# Antibody mutations against a DinB superfamily protein

The target was a DinB superfamily protein from Planctomycetota, possibly a single domain of it.

Target sequence: MPIESTPNHNIRPQGDSAADAFIAESRQTLDSAQQKIVHCLDQLTEDDLQWRPFPSANSLQMIVLHLCGNVRQWIMHGVGEQPDVRNRPQEFAEQPRLAKAVLLAQLSQTIADADAVLREFDIQRLTEARNVQGFDANLLSVIYDSVSHFVGHTHQIVYITRLRLGDAYRFAWVPEGIDRAQGGE

The binding site was mostly helical. It mixed nonpolar residues such as V102 and A105 with polar Q106 and charged ones such as D31, R72 and E120.

The binder was an antibody Fv, with this starting sequence: VH: QVQLVQSGAEVKKPGASVKVSCKGSGYEFDVFPIHWVRQAPGQRLEWIGEINPFFNVTKYNQKFKGRVTLTVDISASTAYMELSSLRSEDTAVYYCARILLIELLPDDSQIWGQGTLVTVSS VL: DVVMTQSPLSLPVTPGEPASISCRSSQSLLYTSGYNLLNWYLQKPGQSPQLLIYGASNRASGVPDRFSGSGSGTDFTLKISRVEAEDVGVYYCMQTGYLAKTFGQGTKVEIK

A model of the two together, with the target as the first chain:
């Protein structure tokens, strides 16, 4: 079983402003987090994506769709000025069961769309005021908060995956000096 | 068998509108985006926009700003492209296509409709 | 908009000979993790476009292995190792890395 390499930061610009570096790091972080989600879901059965530890908990499907909704509202609408069409309550309501392949396709489409917005973003606008989801913020905060939210739920997905798999869970990355059975995610 | 079947050819006068339909079958229509692309005679392919029925998102090429509307009737598994204020340069074959921006699943290839010729003439 | 420039625009070939088509983007199409947001299509006479290559280098399902794609960032190449009669048509590159998706001018491949 292959061990994943360290995260790739080769798209990060050299010699650019702090604002350029912030955008580049934001893009890299979303991609790295998405890859962790793919790594988790690849190990799980279709039934595991629907599993809930108790009735009020979120399934993996719910969490992934929630991530898509947040990113589309905060990045595509907030930063990219596209229409806000998010239905947040529906992300946590009863929904048709989606196949793993469909769910991952929705995630990858969302992250690709967000990357396009951030790639085209004019860094001079970082301090512009914006109201997103009822919160007053600036565009730097909008990006930072959406990316941080994405990472938080990514590690929630990792934890749920480990609950389902126990010792069968395969780590994507193993820190130097630690055997693969105890990797550092 | 996954397919997209488009409505038939249309002849329109300048200033009119046209609405092209694109019916999907053989896959979960409401979970994948539909892109619209046109090709004027002897010209390159030109992207018009996309509609994602799953997230209820539409995107438009700014060239068509205010003249194009993309919609979906999920119950009929049909996407629609309406282009208004037609001009002679809008004469083209119009395609719908199911396109994913990043292919994570190599067995799911893109699917294109057969094309709909729209002719705008006096 | 991102400008996609193909070369050559017309490519007469002898059956069995190789063919090579260049596509250049005015902006980088390199996505994180090394994926390039660049597709190649063939439009045969009277038909809809058909996906040949996605992500700059990956053959779509059912595409013969005589087709290959390469390149990264702004410079991309489609190669046909041995052109067959069924390969005639217009080849397009398309970028999907920006809001407005754009195509190259097309390269018409025909048997001479």
């Amino acid at each position: 079983m292959p061990i994943e390499s360290t995260p790739n930061h080769n798209i990060r610009p050299q010699g650019d402003s702090a604002a350029d570096a912030f955008i580049a790091e934001s893009r890299q972080t979303l991609d790295s987090a998405q890859q962790k989600i793919v790594h988790c879901l690849d190990q799980l059965t279709e039934d595991d994506l629907q599993w809930r530890p108790f009735p009020s908990a979120n399934s993996l499907q719910m969490i992934v769709l929630h991530l898509c909704g947040n990113v589309r509202q905060w990045i595509m609408h907030g930063v990219g000025e596209q229409p806000d069409v998010r239905n947040r309550p529906q992300e946590f309501a009863e929904q048709p069961r989606l196949a793993k392949a469909v769910l991952l396709a929705q995630l990858s489409q969302t992250i690709a769309d967000a990357d396009a917005v951030l790639r085209e973003f004019d860094i001079q606008r970082l301090t512009e005021a914006r109201n997103v989801q009822g919160f007053d913020a600036n565009l730097l905060s909008v990006i930072y908060d959406s990316v941080s939210h994405f990472v938080g739920h990514t590690h929630q997905i990792v934890y749920i995956t480990r609950l389902r798999l126990g010792d069968a869970y395969r780590f994507a990355w193993v820190p130097e000096g630690i055997d693969r059975a105890q990797g550092g995610e | 068998q996954v397919q997209l079947v488009q409505s038939g050819a249309e002849v329109k006068k300048p200033g009119a509108s046209v609405k092209v339909s694109c019916k999907g079958s053989g896959y979960e229509f409401d979970v994948f985006p539909i892109h619209w692309v046109r090709q004027a005679p002897g010209q390159r392919l030109e992207w018009i926009g996309e509609i994602n029925p799953f997230f209820n998102v539409t995107k438009y090429n700014q060239k068509f700003k205010g003249r194009v509307t993309l919609t979906v009737d999920i119950s009929a598994s049909t996407a629609y492209m309406e282009l208004s204020s037609l001009r002679s340069e809008d004469t083209a074959v119009y395609y719908c296509a199911r396109i994913l921006l990043i292919e994570l699943l190599p067995d799911d290839s893109q699917i294109w409709g057969q094309g709909t010729l729209v002719t705008v003439s006096s | 908009d991102v400008v996609m420039t193909q070369s050559p625009l017309s490519l007469p070939v002898t059956p069995g000979e190789p063919a090579s088509i260049s596509c250049r983007s005015s902006q980088s199409l390199l996505y994180t993790s090394g994926y390039n947001l660049l597709n190649w299509y063939l439009q045969k006479p009277g038909q809809s476009p058909q996906l040949l290559i996605y992500g700059a280098s990956n053959r779509a399902s059912g595409v013969p292995d005589r087709f290959s794609g390469s390149g990264s960032g702004t410079d991309f190449t489609l190669k046909i190792s041995r052109v067959e009669a069924e390969d005639v048509g217009v080849y397009y590159c398309m970028q999907t890395g920006y809001l407005a998706k754009t195509f190259g001018q097309g390269t018409k491949v025909e048997i001479k």

H: and L: mark its heavy and light chains, and unprefixed residues belong to the target. Numbering is sequential along each chain. All structures and binding changes were predicted computationally, and none was observed experimentally. Each mutant was built on the current lead, the best design up to that point, and compared with it.

## H:F55->M

H:F55->M ranked far worse than the starting design and was dropped. In CDR-H2, the phenylalanine had rested against C68, R72 and Q106, but the mutant could not be placed reliably. Methionine is also hydrophobic, so the ring's flat, rigid shape probably mattered.

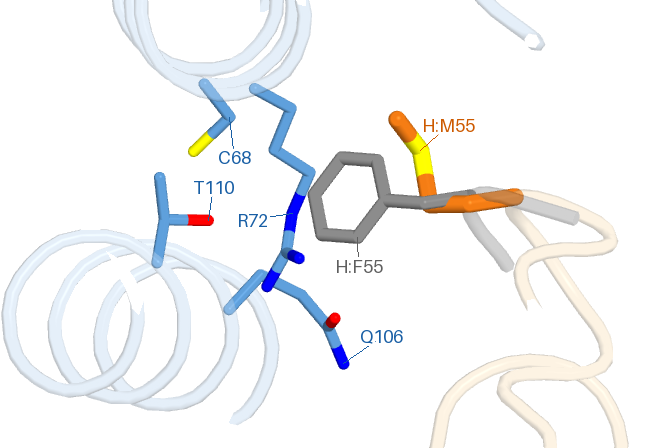
H:F55->M laid onto the earlier pose near C68, R72 and Q106, with the old side chain gray, the new one orange and target residues blue. Here and below, any dashes link polar atoms that lie close in one sampled model; some don't hold up in repeat predictions, and the text doesn't count them.

## H:V57->M and L:L99->I

Together, H:V57->M and L:L99->I ranked higher and gave a new lead. In CDR-H2, valine had only grazed R72 and V85, whereas the longer methionine lay against R72 and M76. In CDR-L3, isoleucine kept the backbone hydrogen bond to E120 and added packing with A116, V117 and E120. Either gain could have been responsible.

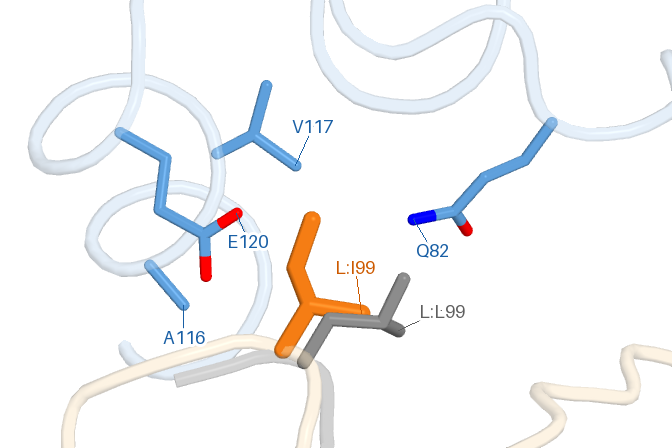
L:L99->I beside A116, V117 and E120.

## L:L30->K and L:Y98->K

The mutant with L:L30->K and L:Y98->K underperformed badly in silico and was set aside. The CDR-L1 leucine had brushed R27 and R119, and the CDR-L3 tyrosine had leaned on R119 and E120. No dependable pose emerged. Positive charges near these arginines may have been repelled, or the lost ring may have mattered.

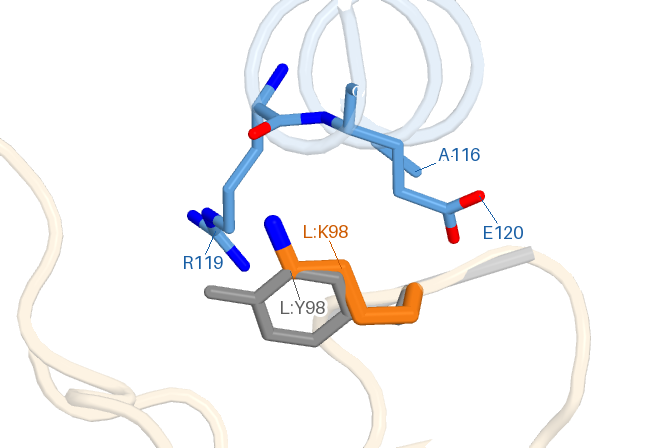
L:Y98->K laid onto the earlier pose near A116, R119 and E120.

## H:E28->F and H:F32->W

Combining H:E28->F with H:F32->W was expected to hurt greatly, so the lead stood. In CDR-H1, H:F28 lost the glutamate's faint contact with V102. H:W32 pressed against A105, where phenylalanine had only skimmed A105 and Q106. Elsewhere, L:Y31 gained contact with D31. These changes did not explain so large a drop.

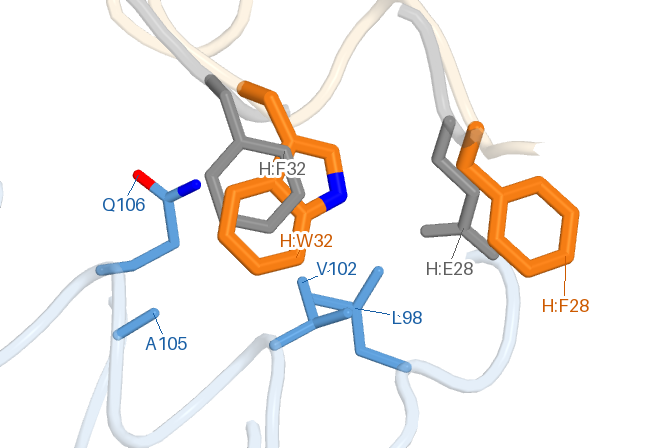
H:F32->W and H:E28->F with V102, A105 and Q106.

## H:D108->F

H:D108->F outperformed the current lead in silico and was kept. The CDR-H3 aspartate had made no lasting contact, while phenylalanine covered A101, V102 and A105. These small nonpolar side chains offer a carboxylate little, and burying them under a ring probably supplied the gain, even though H:L104 lost contact with S108.

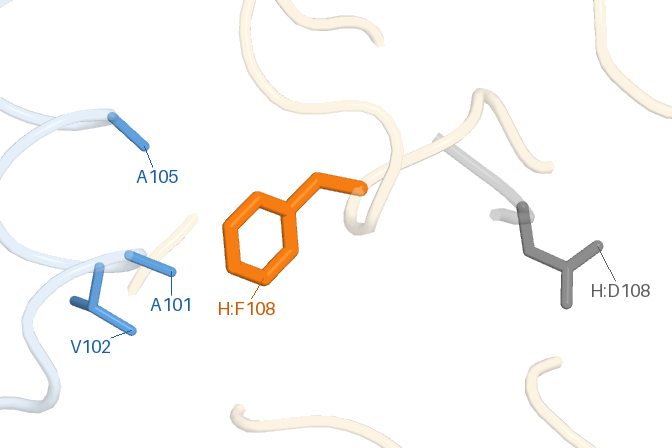
H:D108->F near A101, V102 and A105, with the old binder laid onto the new pose.

## H:F54->L and L:Y98->I

H:F54->L with L:Y98->I ranked much lower, and neither was retained. The CDR-H2 phenylalanine had sat against L65, L98 and Q106, and the tyrosine against R119 and E120. With both rings replaced, the binding pose was uncertain. Smaller aliphatic groups may have covered these surfaces poorly, though their effects could not be separated.

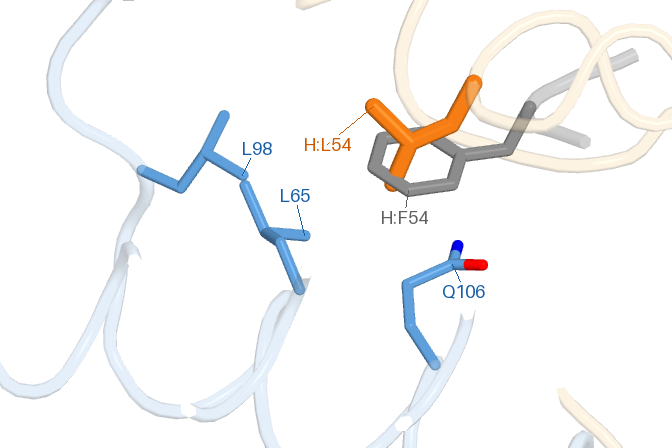
H:F54->L beside L65, L98 and Q106.

## L:S28->T, L:Y98->L and L:A100->S

The combination of L:S28->T, L:Y98->L and L:A100->S ranked far worse and was discarded. L:T28 made a backbone hydrogen bond to R119, which serine had only brushed. L:L98 still met R119 and E120, L:S100 stayed at the fringe of E120, and L:Y31 gained contact with D31. The contacts left the result unexplained, although leucine may have been a poor substitute for a broad ring.

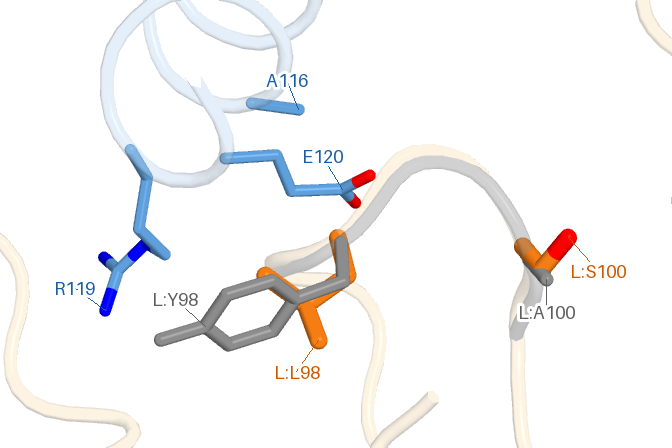
L:Y98->L and L:A100->S near A116, R119 and E120.

## H:L100->H and L:Y98->E

Pairing H:L100->H with L:Y98->E was expected to hurt severely, leaving the lead unchanged. The CDR-H3 leucine had contacted Q109, and the tyrosine R119 and E120, but the mutant had no trustworthy pose. Glutamate could in principle pair with R119, yet it also removed the ring and risked repulsion from E120. The more polar histidine may have contributed too.

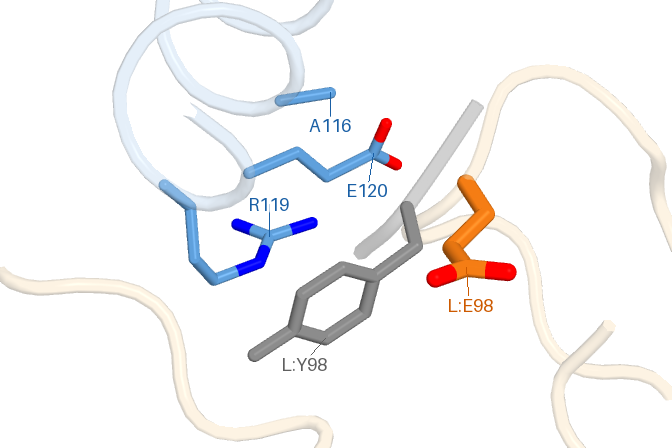
L:Y98->E with A116, R119 and E120.

## H:F54->Y and H:F55->L

H:F54->Y plus H:F55->L greatly underperformed in silico and went no further. The adjacent phenylalanines had covered L65, C68, R72, L98 and Q106, and their replacements could not be positioned with confidence. Losing the H:F55 ring was a plausible cause, given the methionine result. The added hydroxyl may also have been unwelcome beside the target's leucines.

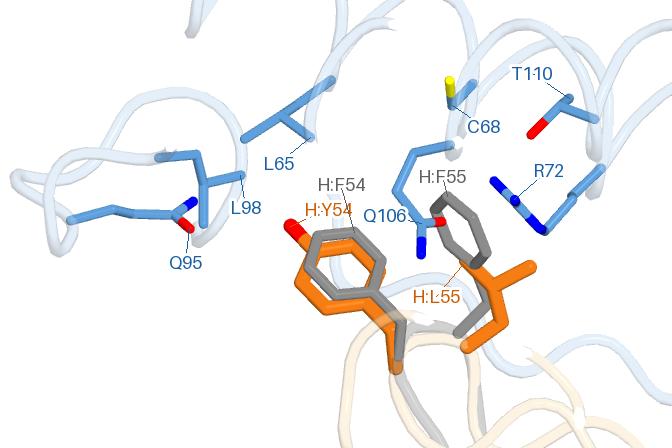
H:F55->L and H:F54->Y among L65, C68, R72, L98 and Q106.

## H:V31->G, H:L101->P and H:D107->R

With H:V31->G, H:L101->P and H:D107->R, the mutant ranked better and became the current lead. In CDR-H3, arginine formed a salt bridge with D42, where aspartate had had no steady partner. Proline lost a backbone hydrogen bond to Q109 but stayed against Q109 and A112 and added S108. In CDR-H1, glycine gave up V102 while keeping the backbone hydrogen bond to Q106.

The pose also shifted. H:E28 gained A99 and V102, and H:F32 gained A105, while H:M57 left R72 and M76, and H:I102 left A112. The salt bridge was therefore only one possible source of the improvement.

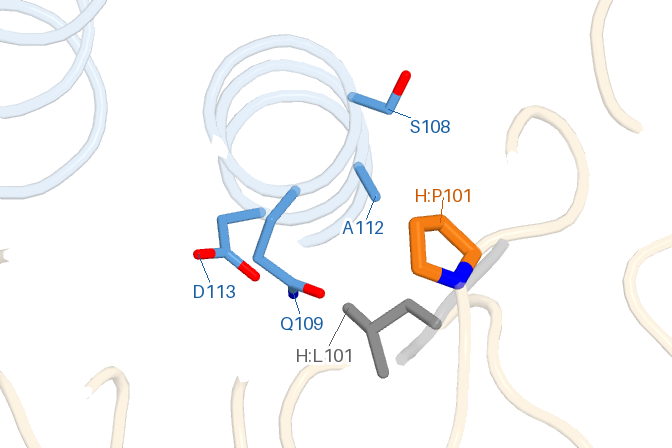
H:L101->P beside S108, Q109 and A112.

## H:N52->T, H:L104->Y and H:P106->S

H:N52->T, H:L104->Y and H:P106->S together ranked far lower and were rejected. The CDR-H2 asparagine had hydrogen-bonded to Q106. In CDR-H3, the leucine had lain against A105 and S108, while the proline had no persistent contact. The mutant's placement was unresolved, so a lost hydrogen bond, crowding by tyrosine and a looser loop all remained possible causes.

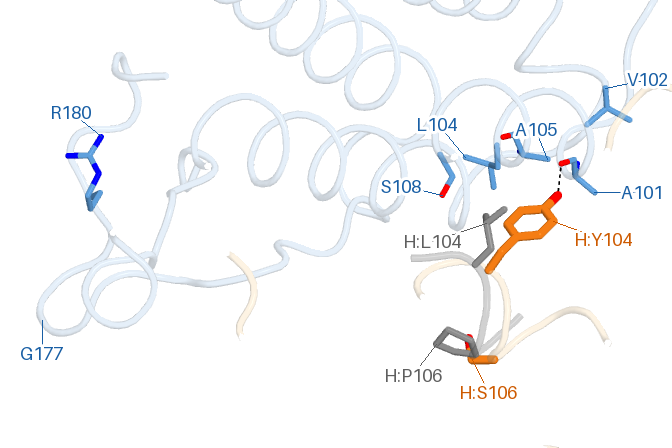
H:L104->Y and H:P106->S near A101, L104, A105 and S108.

## H:V31's glycine replacement and L:Y31: H:G31->A and L:Y31->H

The mutant carrying H:G31->A and L:Y31->H ranked about level with the current lead, which stayed. Alanine restored contact with V102 and preserved the backbone bond to Q106. In CDR-L1, histidine still lay against D31 but hydrogen-bonded to D115 instead of D31. Other gains and losses may have cancelled: L:Y35 gained a hydrogen bond to D31, for example, while H:N52 lost its bond to Q106.

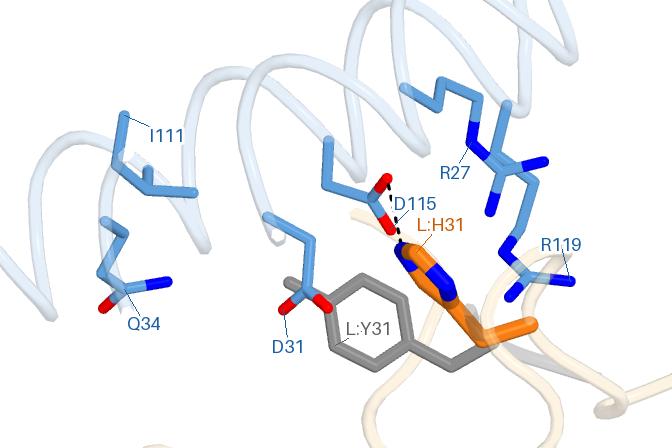
L:Y31->H with D31, Q34 and D115.

## H:R98->K, L:Y31->N and L:Y35->E

Introducing H:R98->K, L:Y31->N and L:Y35->E was expected to hurt, and none was kept. L:Y31 had hydrogen-bonded to D31 and rested against D31 and D115, whereas the smaller asparagine merely grazed R27 and R119. L:T32 also lost its bond to D31, although H:M57 regained R72 and M76. The other mutated positions had no stable contact before or after, so a poorer fit around D31 was a reasonable but unproven explanation.

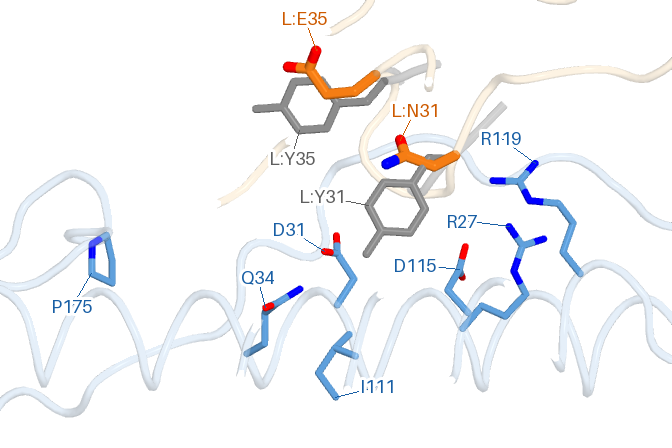
L:Y31->N and L:Y35->E near R27, D31, D115 and R119.

## H:F54->Q and L:S33->T

H:F54->Q with L:S33->T ranked much worse, and the lead held. The phenylalanine had nestled against L65, L98, V102 and Q106, while the CDR-L1 serine had only skirted N10, Q28 and D31. No reliable complex was predicted. Placing a polar amide on a largely hydrophobic patch seemed the likelier cause.

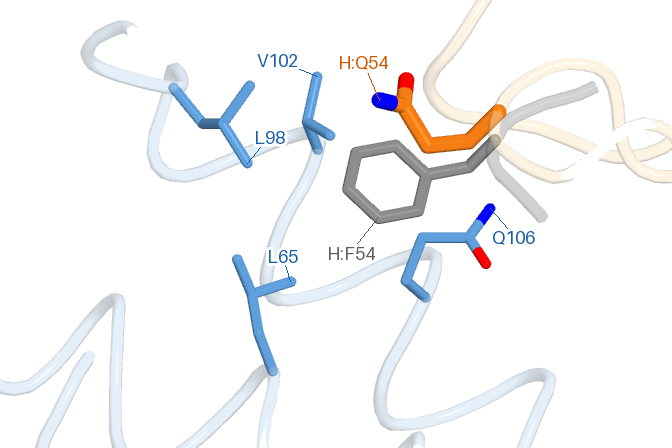
H:F54->Q laid onto the earlier pose beside L65, L98, V102 and Q106.

## H:K59->N and H:S109->K

H:K59->N and H:S109->K jointly outperformed the current lead in silico and were carried forward. In CDR-H2, asparagine gave up lysine's salt bridge with D113 for a glancing contact with Q82. Neither H:S109 nor H:K109 engaged the target steadily, and H:P101 lost A112. The contacts did not account for the gain, though a salt bridge does not always repay the cost of removing water from its charges.

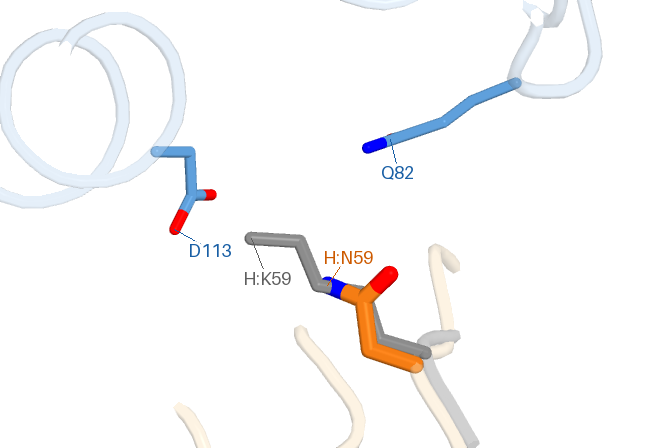
H:K59->N near Q82 and D113.

## H:D30->I and L:I99->L

The pair H:D30->I and L:I99->L was expected to help, and both were adopted. In CDR-H1, aspartate had hardly reached V102 and Q106, whereas isoleucine settled against V102, which H:F54 no longer contacted. The restored CDR-L3 leucine kept isoleucine's contacts with A116, V117 and E120, including the backbone hydrogen bond. The nonpolar match with V102 was a plausible cause, but it was not tested alone.

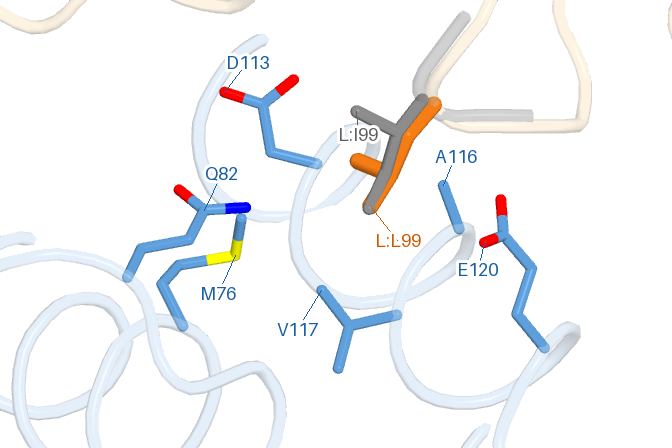
L:I99->L beside A116, V117 and E120.

## The final design

That last mutant was the best overall and ranked far higher than the start.

Final sequence: VH: QVQLVQSGAEVKKPGASVKVSCKGSGYEFIGFPIHWVRQAPGQRLEWIGEINPFFNMTNYNQKFKGRVTLTVDISASTAYMELSSLRSEDTAVYYCARILPIELLPRFKQIWGQGTLVTVSS VL: DVVMTQSPLSLPVTPGEPASISCRSSQSLLYTSGYNLLNWYLQKPGQSPQLLIYGASNRASGVPDRFSGSGSGTDFTLKISRVEAEDVGVYYCMQTGYLAKTFGQGTKVEIK

It carried H:D30->I, H:V31->G, H:V57->M, H:K59->N, H:L101->P, H:D107->R, H:D108->F and H:S109->K, while the light chain had returned to its starting sequence. Its interface was predicted with confidence.

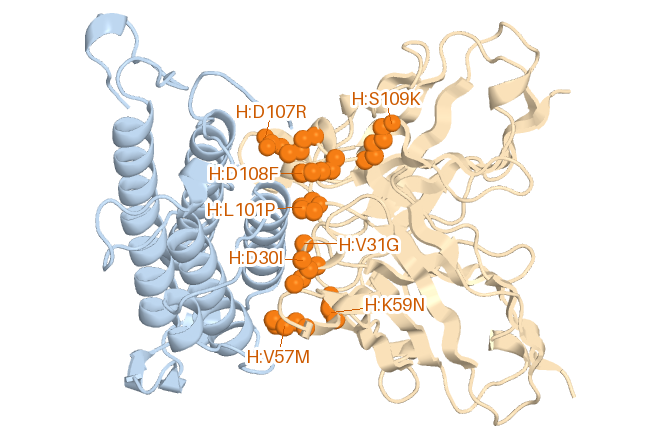
The final complex, with the target pale blue, the binder pale orange and side chains that differ from the start as orange spheres.

## What this target wanted

The predictions favored aromatic rings at H:F54 against L65 and L98, at H:F55 against C68 and R72, and at L:Y98 against R119 and E120. Every mutant that replaced one of these residues ranked far worse, although only H:F55 was changed alone.

They also favored nonpolar side chains over aspartate facing A101, V102 and A105. H:F108 gave the cleanest evidence, with H:I30 in support. Among the polar contacts, the preferred design placed positive H:R107 beside D42, and a hydrogen-bonding ring, L:Y31, beside D31. It held Q106 through H:N52 and the H:G31 backbone, and E120 through the backbone of L:L99, whose aliphatic side chain suited A116 and V117.

The predictions argued against trading the aromatic anchors for aliphatic, polar or charged residues, and against enlarging H:E28 and H:F32 together. They also cautioned against judging by contacts alone, since one mutant gained a hydrogen bond and ranked far lower, while another lost a salt bridge and ranked higher.